# Mutating a minibinder against MutT

The target is the DNA mismatch repair protein MutT from Bacillota, possibly a single domain of it.

Target sequence: MVEYTICFLKKGDKILLLNREKPQWMGAWNGVGGKIEHSETPLVGALREIKEETGIYLQDITYKGKITWTDGITNFGCMYAFIAELPESYPYVTPIKIAEGILDWKDLTWILHPQNVGIADLKYYLPKMLDESTNYEYIFTYKDSELIDMTSIPLVQTFTV

Starting binder: SVAQVLKGFVENGRDAAAKFFIRMMFGMGESAEDVERFVNEDDDVPDETKKRIIQLAYEVAAE

Co-folded model of the target and the binder:
């Protein structure tokens, strides 16, 4: 199973998102993050990716749950999700071109807009992560390339991430 | 591991699922070269399976 991190840096009603310009097909706008490296905890990996991609040094971030991709037989990947609350006046001017693509502050209303097709998975889990104290495992089930089920399961008390 | 997931898809004739997973990896910032590296680093993937995975990765990259 492949393990990733994702972090949503929040400043007021905006989230810092990354649009990865390479490869050519480019993913949708998404949180900052990447593959967990050998011997890293999810938290350490998330903090490393934030620093590498944005240059922002954070000492602590909040774990908000796990996204799992499966075909119903095999879990082929998961992503440990975090939120970082920044001061509303945090001085980080966007858009910024980085090696990985473009960083930009995006309004929550734009991110969650029903007609926004560039953020499909994010729309399912981000509202719960922002609004609820309960952390969930968000299970996305695929048949070949087609998403056939989305469900959330409360995570029973966790003390480490 | 990446290699073990892709091996499982390809060995069970599930190339469409392998391509989908590769597209998800690309969405997270990986490249076809990264996929190639991951499979070549894994000693448990048969050579013919490695070749197929790498072919699929570059097919996805060319889309």
């Amino acid at each position: 199973m492949v393990e990733y991190t994702i972090c949503f840096l929040k400043k007021g009603d905006k989230i810092l998102l990354l649009n990865r310009e390479k490869p050519q097909w480019m993913g949708a706008w998404n949180g900052v993050g990447g593959k967990i490296e050998h011997s890293e905890t999810p938290l350490v990996g998330a903090l490393r990716e934030i620093k590498e991609e944005t240059g922002i040094y954070l000492q602590d971030i909040t774990y908000k749950g796990k996204i799992t991709w499966t075909d119903g037989i095999t879990n082929f990947g998961c992503m440990y999700a975090f939120i970082a609350e920044l001061p509303e006046s945090y001085p980080y001017v966007t858009p910024i071109k980085i090696a990985e693509g473009i960083l930009d502050w995006k309004d929550l209303t734009w991110i969650l807009h029903p007609q926004n097709v560039g953020i499909a998975d994010l729309k399912y889990y981000l509202p719960k992560m922002l609004d609820e104290s309960t952390n969930y495992e968000y299970i996305f089930t695929y048949k070949d390339s087609e998403l056939i089920d989305m469900t959330s399961i409360p995570l029973v008390q966790t003390f480490t991430v | 591991s990446v290699a073990q997931v892709l091996k499982g898809f390809v060995e069970n004739g599930r190339d469409a699922a392998a391509k989908f997973f590769i597209r998800m990896m690309f969405g997270m910032g990986e490249s076809a070269e990264d996929v190639e590296r991951f499979v070549n680093e894994d000693d448990d993937v048969p050579d013919e399976t490695k070749k197929r995975i790498i072919q699929l990765a570059y097919e996805v990259a060319a889309e």

All structures and binding effects described here are computed predictions, not measurements.

## Mutant 1

Q: The starting binder has no reliable pose, so the contacts of its A17, in helix 2, are unknown. What does A17→M do?

A: Predicted binding is greatly improved, and this becomes the current lead. M17 rests against target F76, suggesting that a longer nonpolar side chain anchors the helix on that ring.

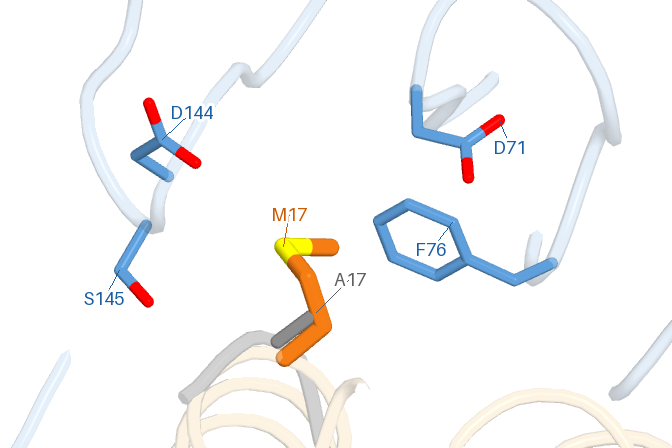
A17→M near target F76 and D71, with the old side chain gray, the new one orange and target residues blue. Throughout, dashed lines are the polar contacts of just the one model drawn; only those that persist from model to model count as bonds in the text.

## Mutant 2

Q: Binder M24, also in helix 2, lies against target W69 and F76. How does M24→D fare?

A: It is expected to hurt badly, so M24 stays. The model no longer places the binder reliably, probably because a short, charged side chain is costly to bury against aromatic rings.

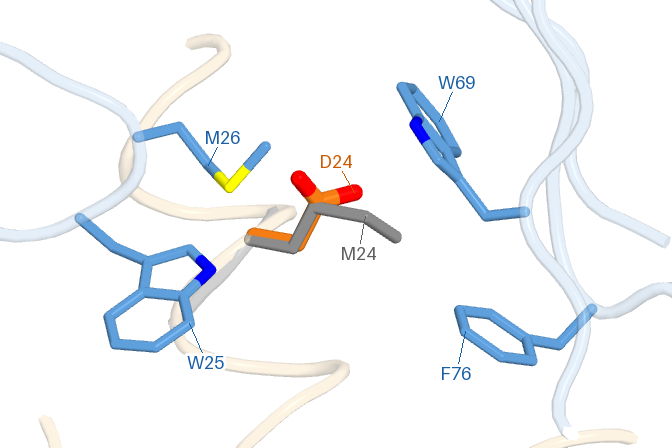
M24→D laid onto the earlier pose, near target W69 and F76.

## Mutant 3

Q: Further along helix 2, M28 contacts target Y4 and M79. What follows from M28→P?

A: Predicted binding is reduced. P28 finds no lasting partner and the binder shifts: F21 meets target W25, while M24 leaves target W69 and E30 leaves target K35. Proline lacks methionine's reach and may distort the helix.

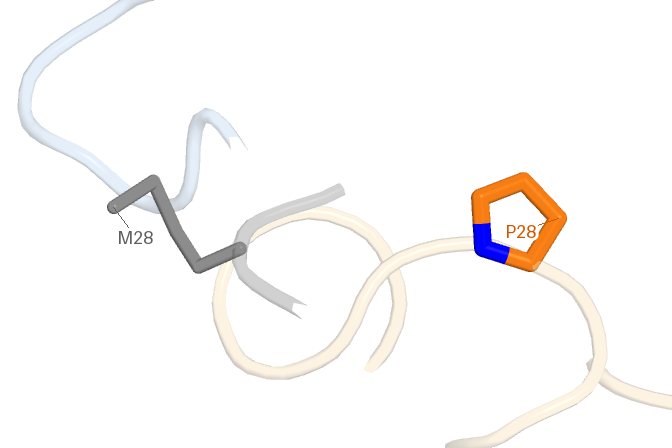
M28→P, with the old binder laid onto the new pose.

## Mutant 4

Q: M25 in helix 2 grazes target Y4, and the binder's loop residue E30 lies against target K35. What about M25→F + E30→A?

A: The pair is predicted to impair binding severely. No dependable pose remains. Either the added bulk or the loss of an acid near lysine could be responsible.

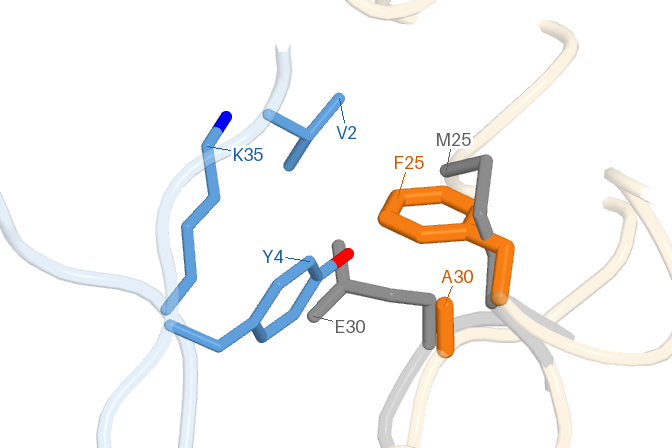
M25→F + E30→A near target V2, Y4 and K35.

## Mutant 5

Q: F20 in helix 2 touches target F76, Y142 and S145. What is the effect of adding a hydroxyl with F20→Y?

A: It is expected to reduce affinity. Y20 hydrogen-bonds to target Y142 and still touches S145, but leaves F76. This site may prefer a smaller, less polar side chain.

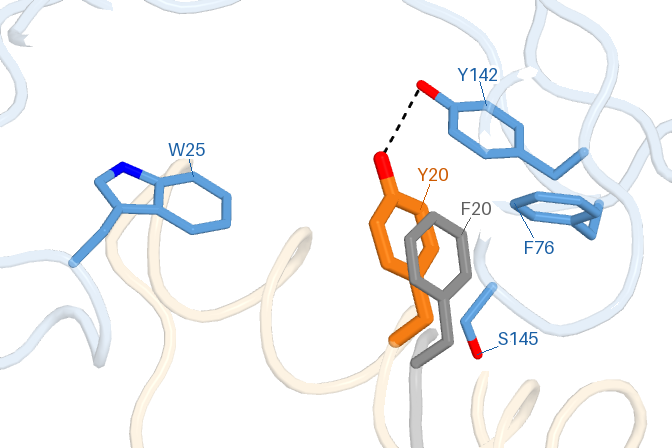
F20→Y among target F76, Y142 and S145.

## Mutant 6

Q: Binder M17 sits on target F76. How does M17→R compare?

A: Predicted binding is sharply reduced, and M17 is retained. The pose becomes uncertain, as it is with alanine, so the position seems to need nonpolar character as well as length.

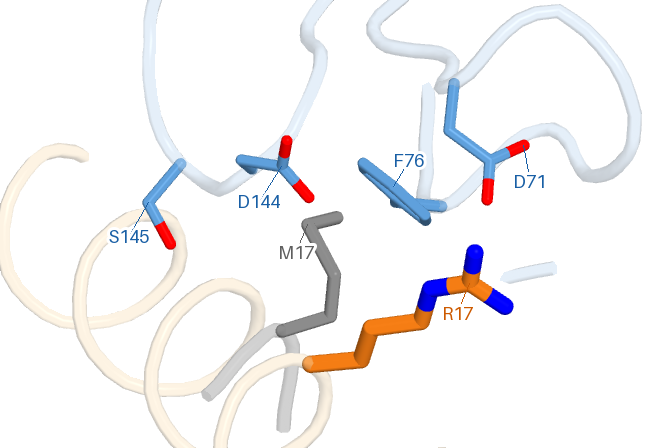
M17→R near target D71, F76 and D144.

## Mutant 7

Q: In helix 3, F38 leans on target K35. What does F38→E do?

A: It is expected to enhance affinity and joins the current lead. E38 forms a salt bridge with target K35, and this charge pairing likely explains the gain. Elsewhere, binder E30 gains a hydrogen bond to target Y4 and E63 a backbone one to target Q24, while A16 and F20 lose their links to target S145 and F76, respectively.

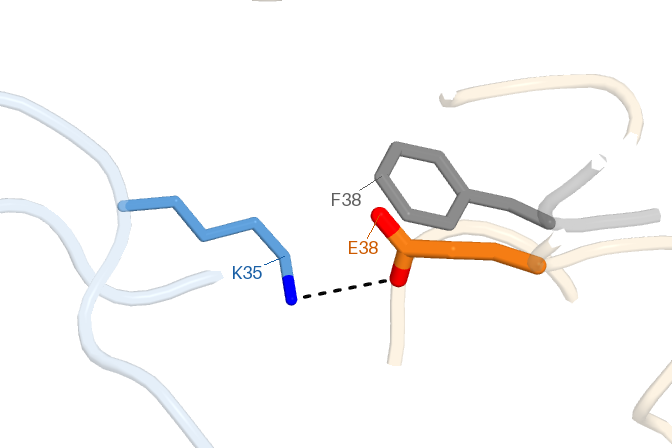
F38→E beside target K35.

## Mutant 8

Q: Binder E38 pairs with target K35. What happens when E38→Q removes its charge?

A: Predicted binding is essentially unchanged, and the current lead keeps E38. Q38 hydrogen-bonds to the same lysine, suggesting that a polar partner suffices even without a charge.

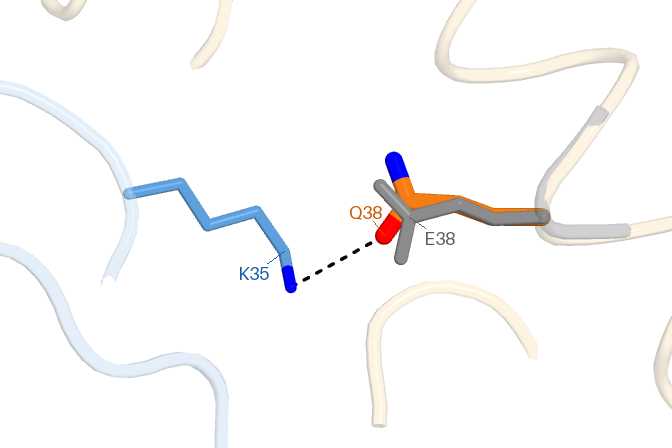
E38→Q beside target K35.

## Mutant 9

Q: Binder F20 now touches target Y142 and S145. How does F20→L fare?

A: Predicted binding is improved, and L20 is carried forward. It keeps both contacts, binder M17 and M24 now reach target Y142, and A16 regains its backbone hydrogen bond to target S145. The smaller leucine may let helix 2 settle closer.

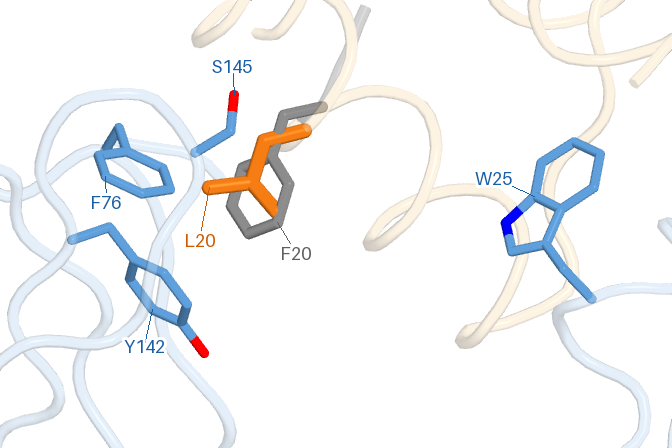
F20→L among target F76, Y142 and S145.

## Mutant 10

Q: Binder M28 contacts target Y4 and M79, while E38 pairs with target K35. What comes of M28→E + E38→F?

A: Together they are expected to hurt greatly. E28 touches target Y4 but not M79, F38 replaces the salt bridge with simple packing, and binder E30 loses target Y4. Both mutations plausibly contribute, though their shares cannot be separated.

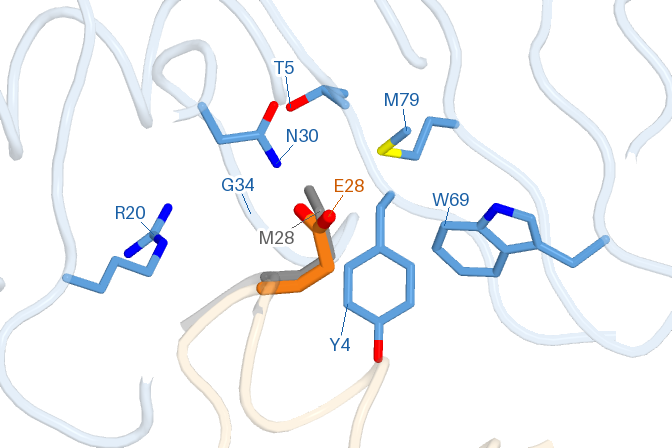
M28→E near target Y4, W69 and M79.

## Mutant 11

Q: Binder V2 in helix 1 meets the target's own V2, and V60 in helix 4 meets target W25. What does V2→L + V60→W do?

A: The pair is predicted to impair binding strongly. L2 only brushes target V2 and K35, while W60 stays on target W25. These contacts do not explain so large a drop.

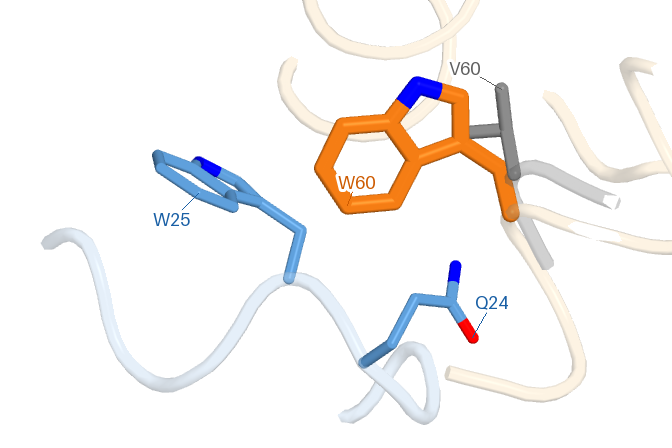
V60→W beside target Q24 and W25.

## Mutant 12

Q: A16 in helix 2 has a backbone hydrogen bond to target S145. What about A16→Q?

A: Predicted binding stays about the same, so A16 remains. The bond persists, presumably because it does not depend on this side chain. Binder R23 and V60 leave target W25 at little apparent cost.

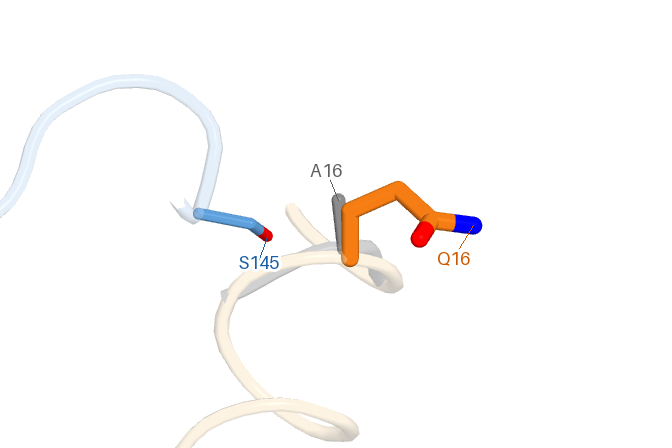
A16→Q beside target S145.

## Mutant 13

Q: Binder M28 spans target Y4 and M79. How does M28→V compare?

A: It is expected to reduce affinity greatly. V28 keeps target Y4 but misses M79, and binder R23 and V60 leave target W25. Although nonpolar, valine is probably too short, and its branching suits helices less well.

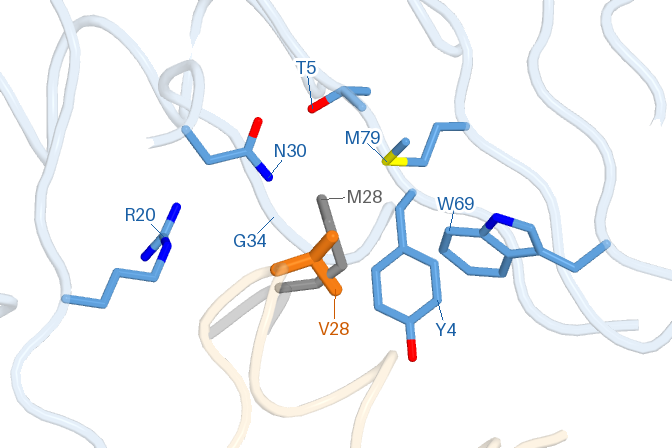
M28→V near target Y4, W69 and M79.

## Mutant 14

Q: With binder M28 still on target Y4 and M79, what does M28→W do?

A: Predicted binding is reduced, and methionine stays. W28 keeps both partners and adds target I6, R20, G33 and G34. However, binder V5 leaves target F76, F26 leaves target W25, and E30 loses its hydrogen bond to target Y4. The large ring may fill this site at the expense of the surrounding fit.

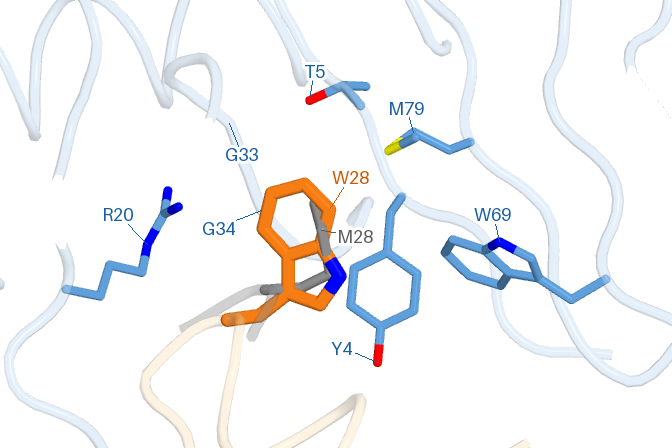
M28→W among target Y4, R20, G33, G34 and M79.

## Mutant 15

Q: In helix 2, F21 touches target V2 and F76, and M24 touches target W69, F76 and Y142. What follows from F21→M + M24→I?

A: The pair is expected to help, and both enter the current lead. M21 keeps target F76, and I24 keeps target W69 and F76. Binder L20 gains target F76 and E30 forms a salt bridge with target K35, though A16 loses its backbone bond. Repacking around the target's F76 may be the reason, but neither mutation can be credited alone.

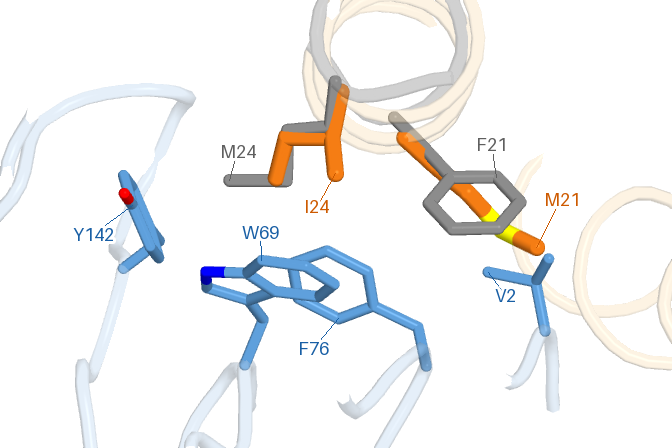
F21→M + M24→I near target V2, W69, F76 and Y142.

## Mutant 16

Q: Binder M25 skims target V2 and Y4, and E38 pairs with target K35. How does M25→V + E38→Y fare?

A: It is predicted to impair binding. V25 grazes target Y4, Y38 hardly reaches target K35, and binder L20 leaves target F76. Both salt bridges to the lysine, from binder E30 and E38, disappear. That is a plausible cause, although the valine may also matter.

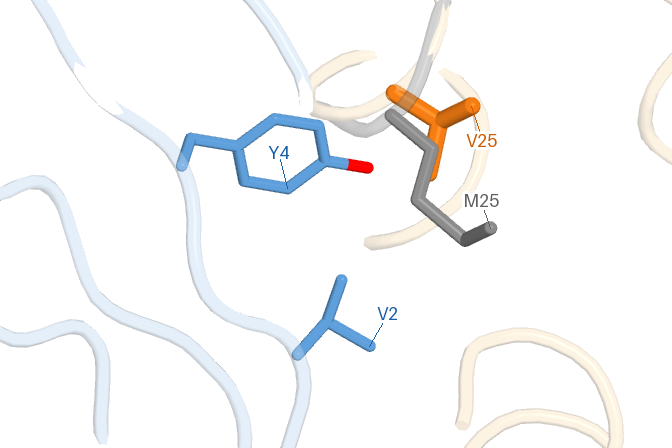
M25→V beside target V2 and Y4.

## Mutant 17

Q: F26 in helix 2 rests on target W25. What does F26→Y do?

A: Little changes in predicted binding, and F26 is kept. Y26 holds target W25 and adds Q24, so the ring appears to serve equally well with or without a hydroxyl.

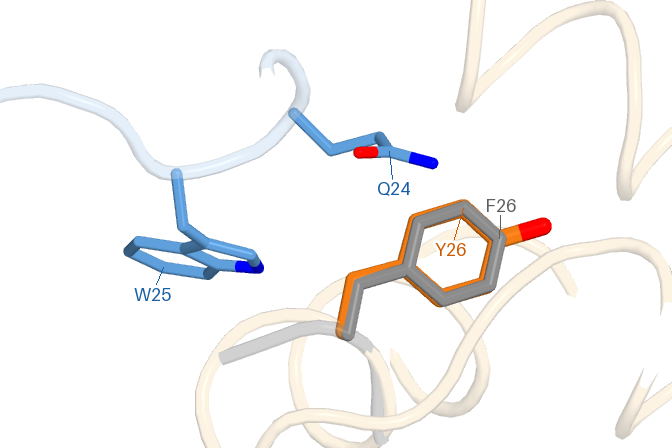
F26→Y beside target Q24 and W25.

## Mutant 18

Q: Binder V60 now lightly touches target Q24. What is the effect of V60→H?

A: Predicted binding is about unchanged, so V60 stays. H60 lies against target Q24 and W25, and binder A16 meets target D144. These extra contacts seem to add little.

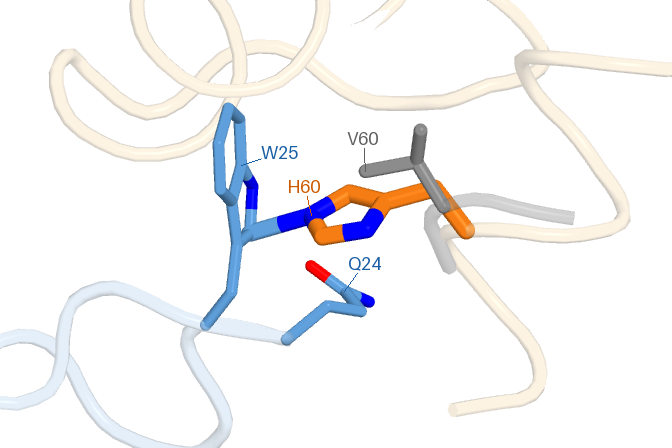
V60→H beside target Q24 and W25.

## What the predictions favor

The best design overall is mutant 15, carrying A17→M + F20→L + F21→M + M24→I + F38→E. Its interface is modelled with confidence, and its predicted binding is greatly improved over the start.

Final binder: SVAQVLKGFVENGRDAMAKLMIRIMFGMGESAEDVEREVNEDDDVPDETKKRIIQLAYEVAAE

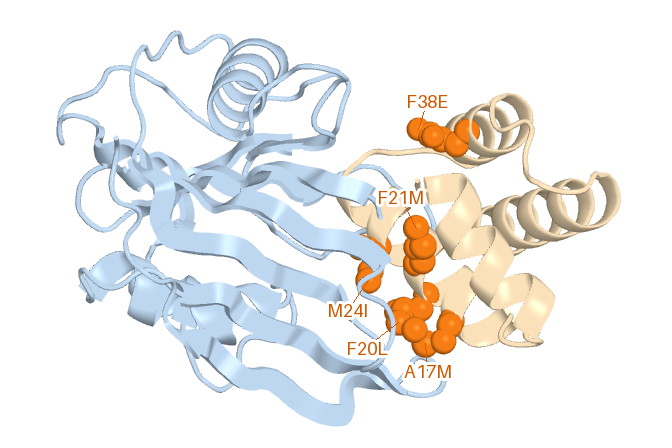
The final complex, with the target pale blue, the binder pale orange and side chains that differ from the start as orange spheres.

The predictions favor a nonpolar face on helix 2. Binder M17, L20, M21 and I24 gather around target F76 and extend to its neighbors W69 and Y142, while binder V5 and F9 reach the same ring from helix 1. At position 28, long, flexible methionine suits target Y4 and M79 best among the residues tried.

Around this core, the favored design places E38 against target K35, where glutamine does about as well. Binder E30 engages target Y4 and K35, R14 pairs with target D71, and R23 and F26 cover target W25.

The predictions argue against alanine or arginine at binder position 17, aspartate at 24, aromatic rings at 20 and 38, and proline, valine or tryptophan at 28. Added contacts alone do not ensure better predicted binding, especially when they disturb the rest of the interface.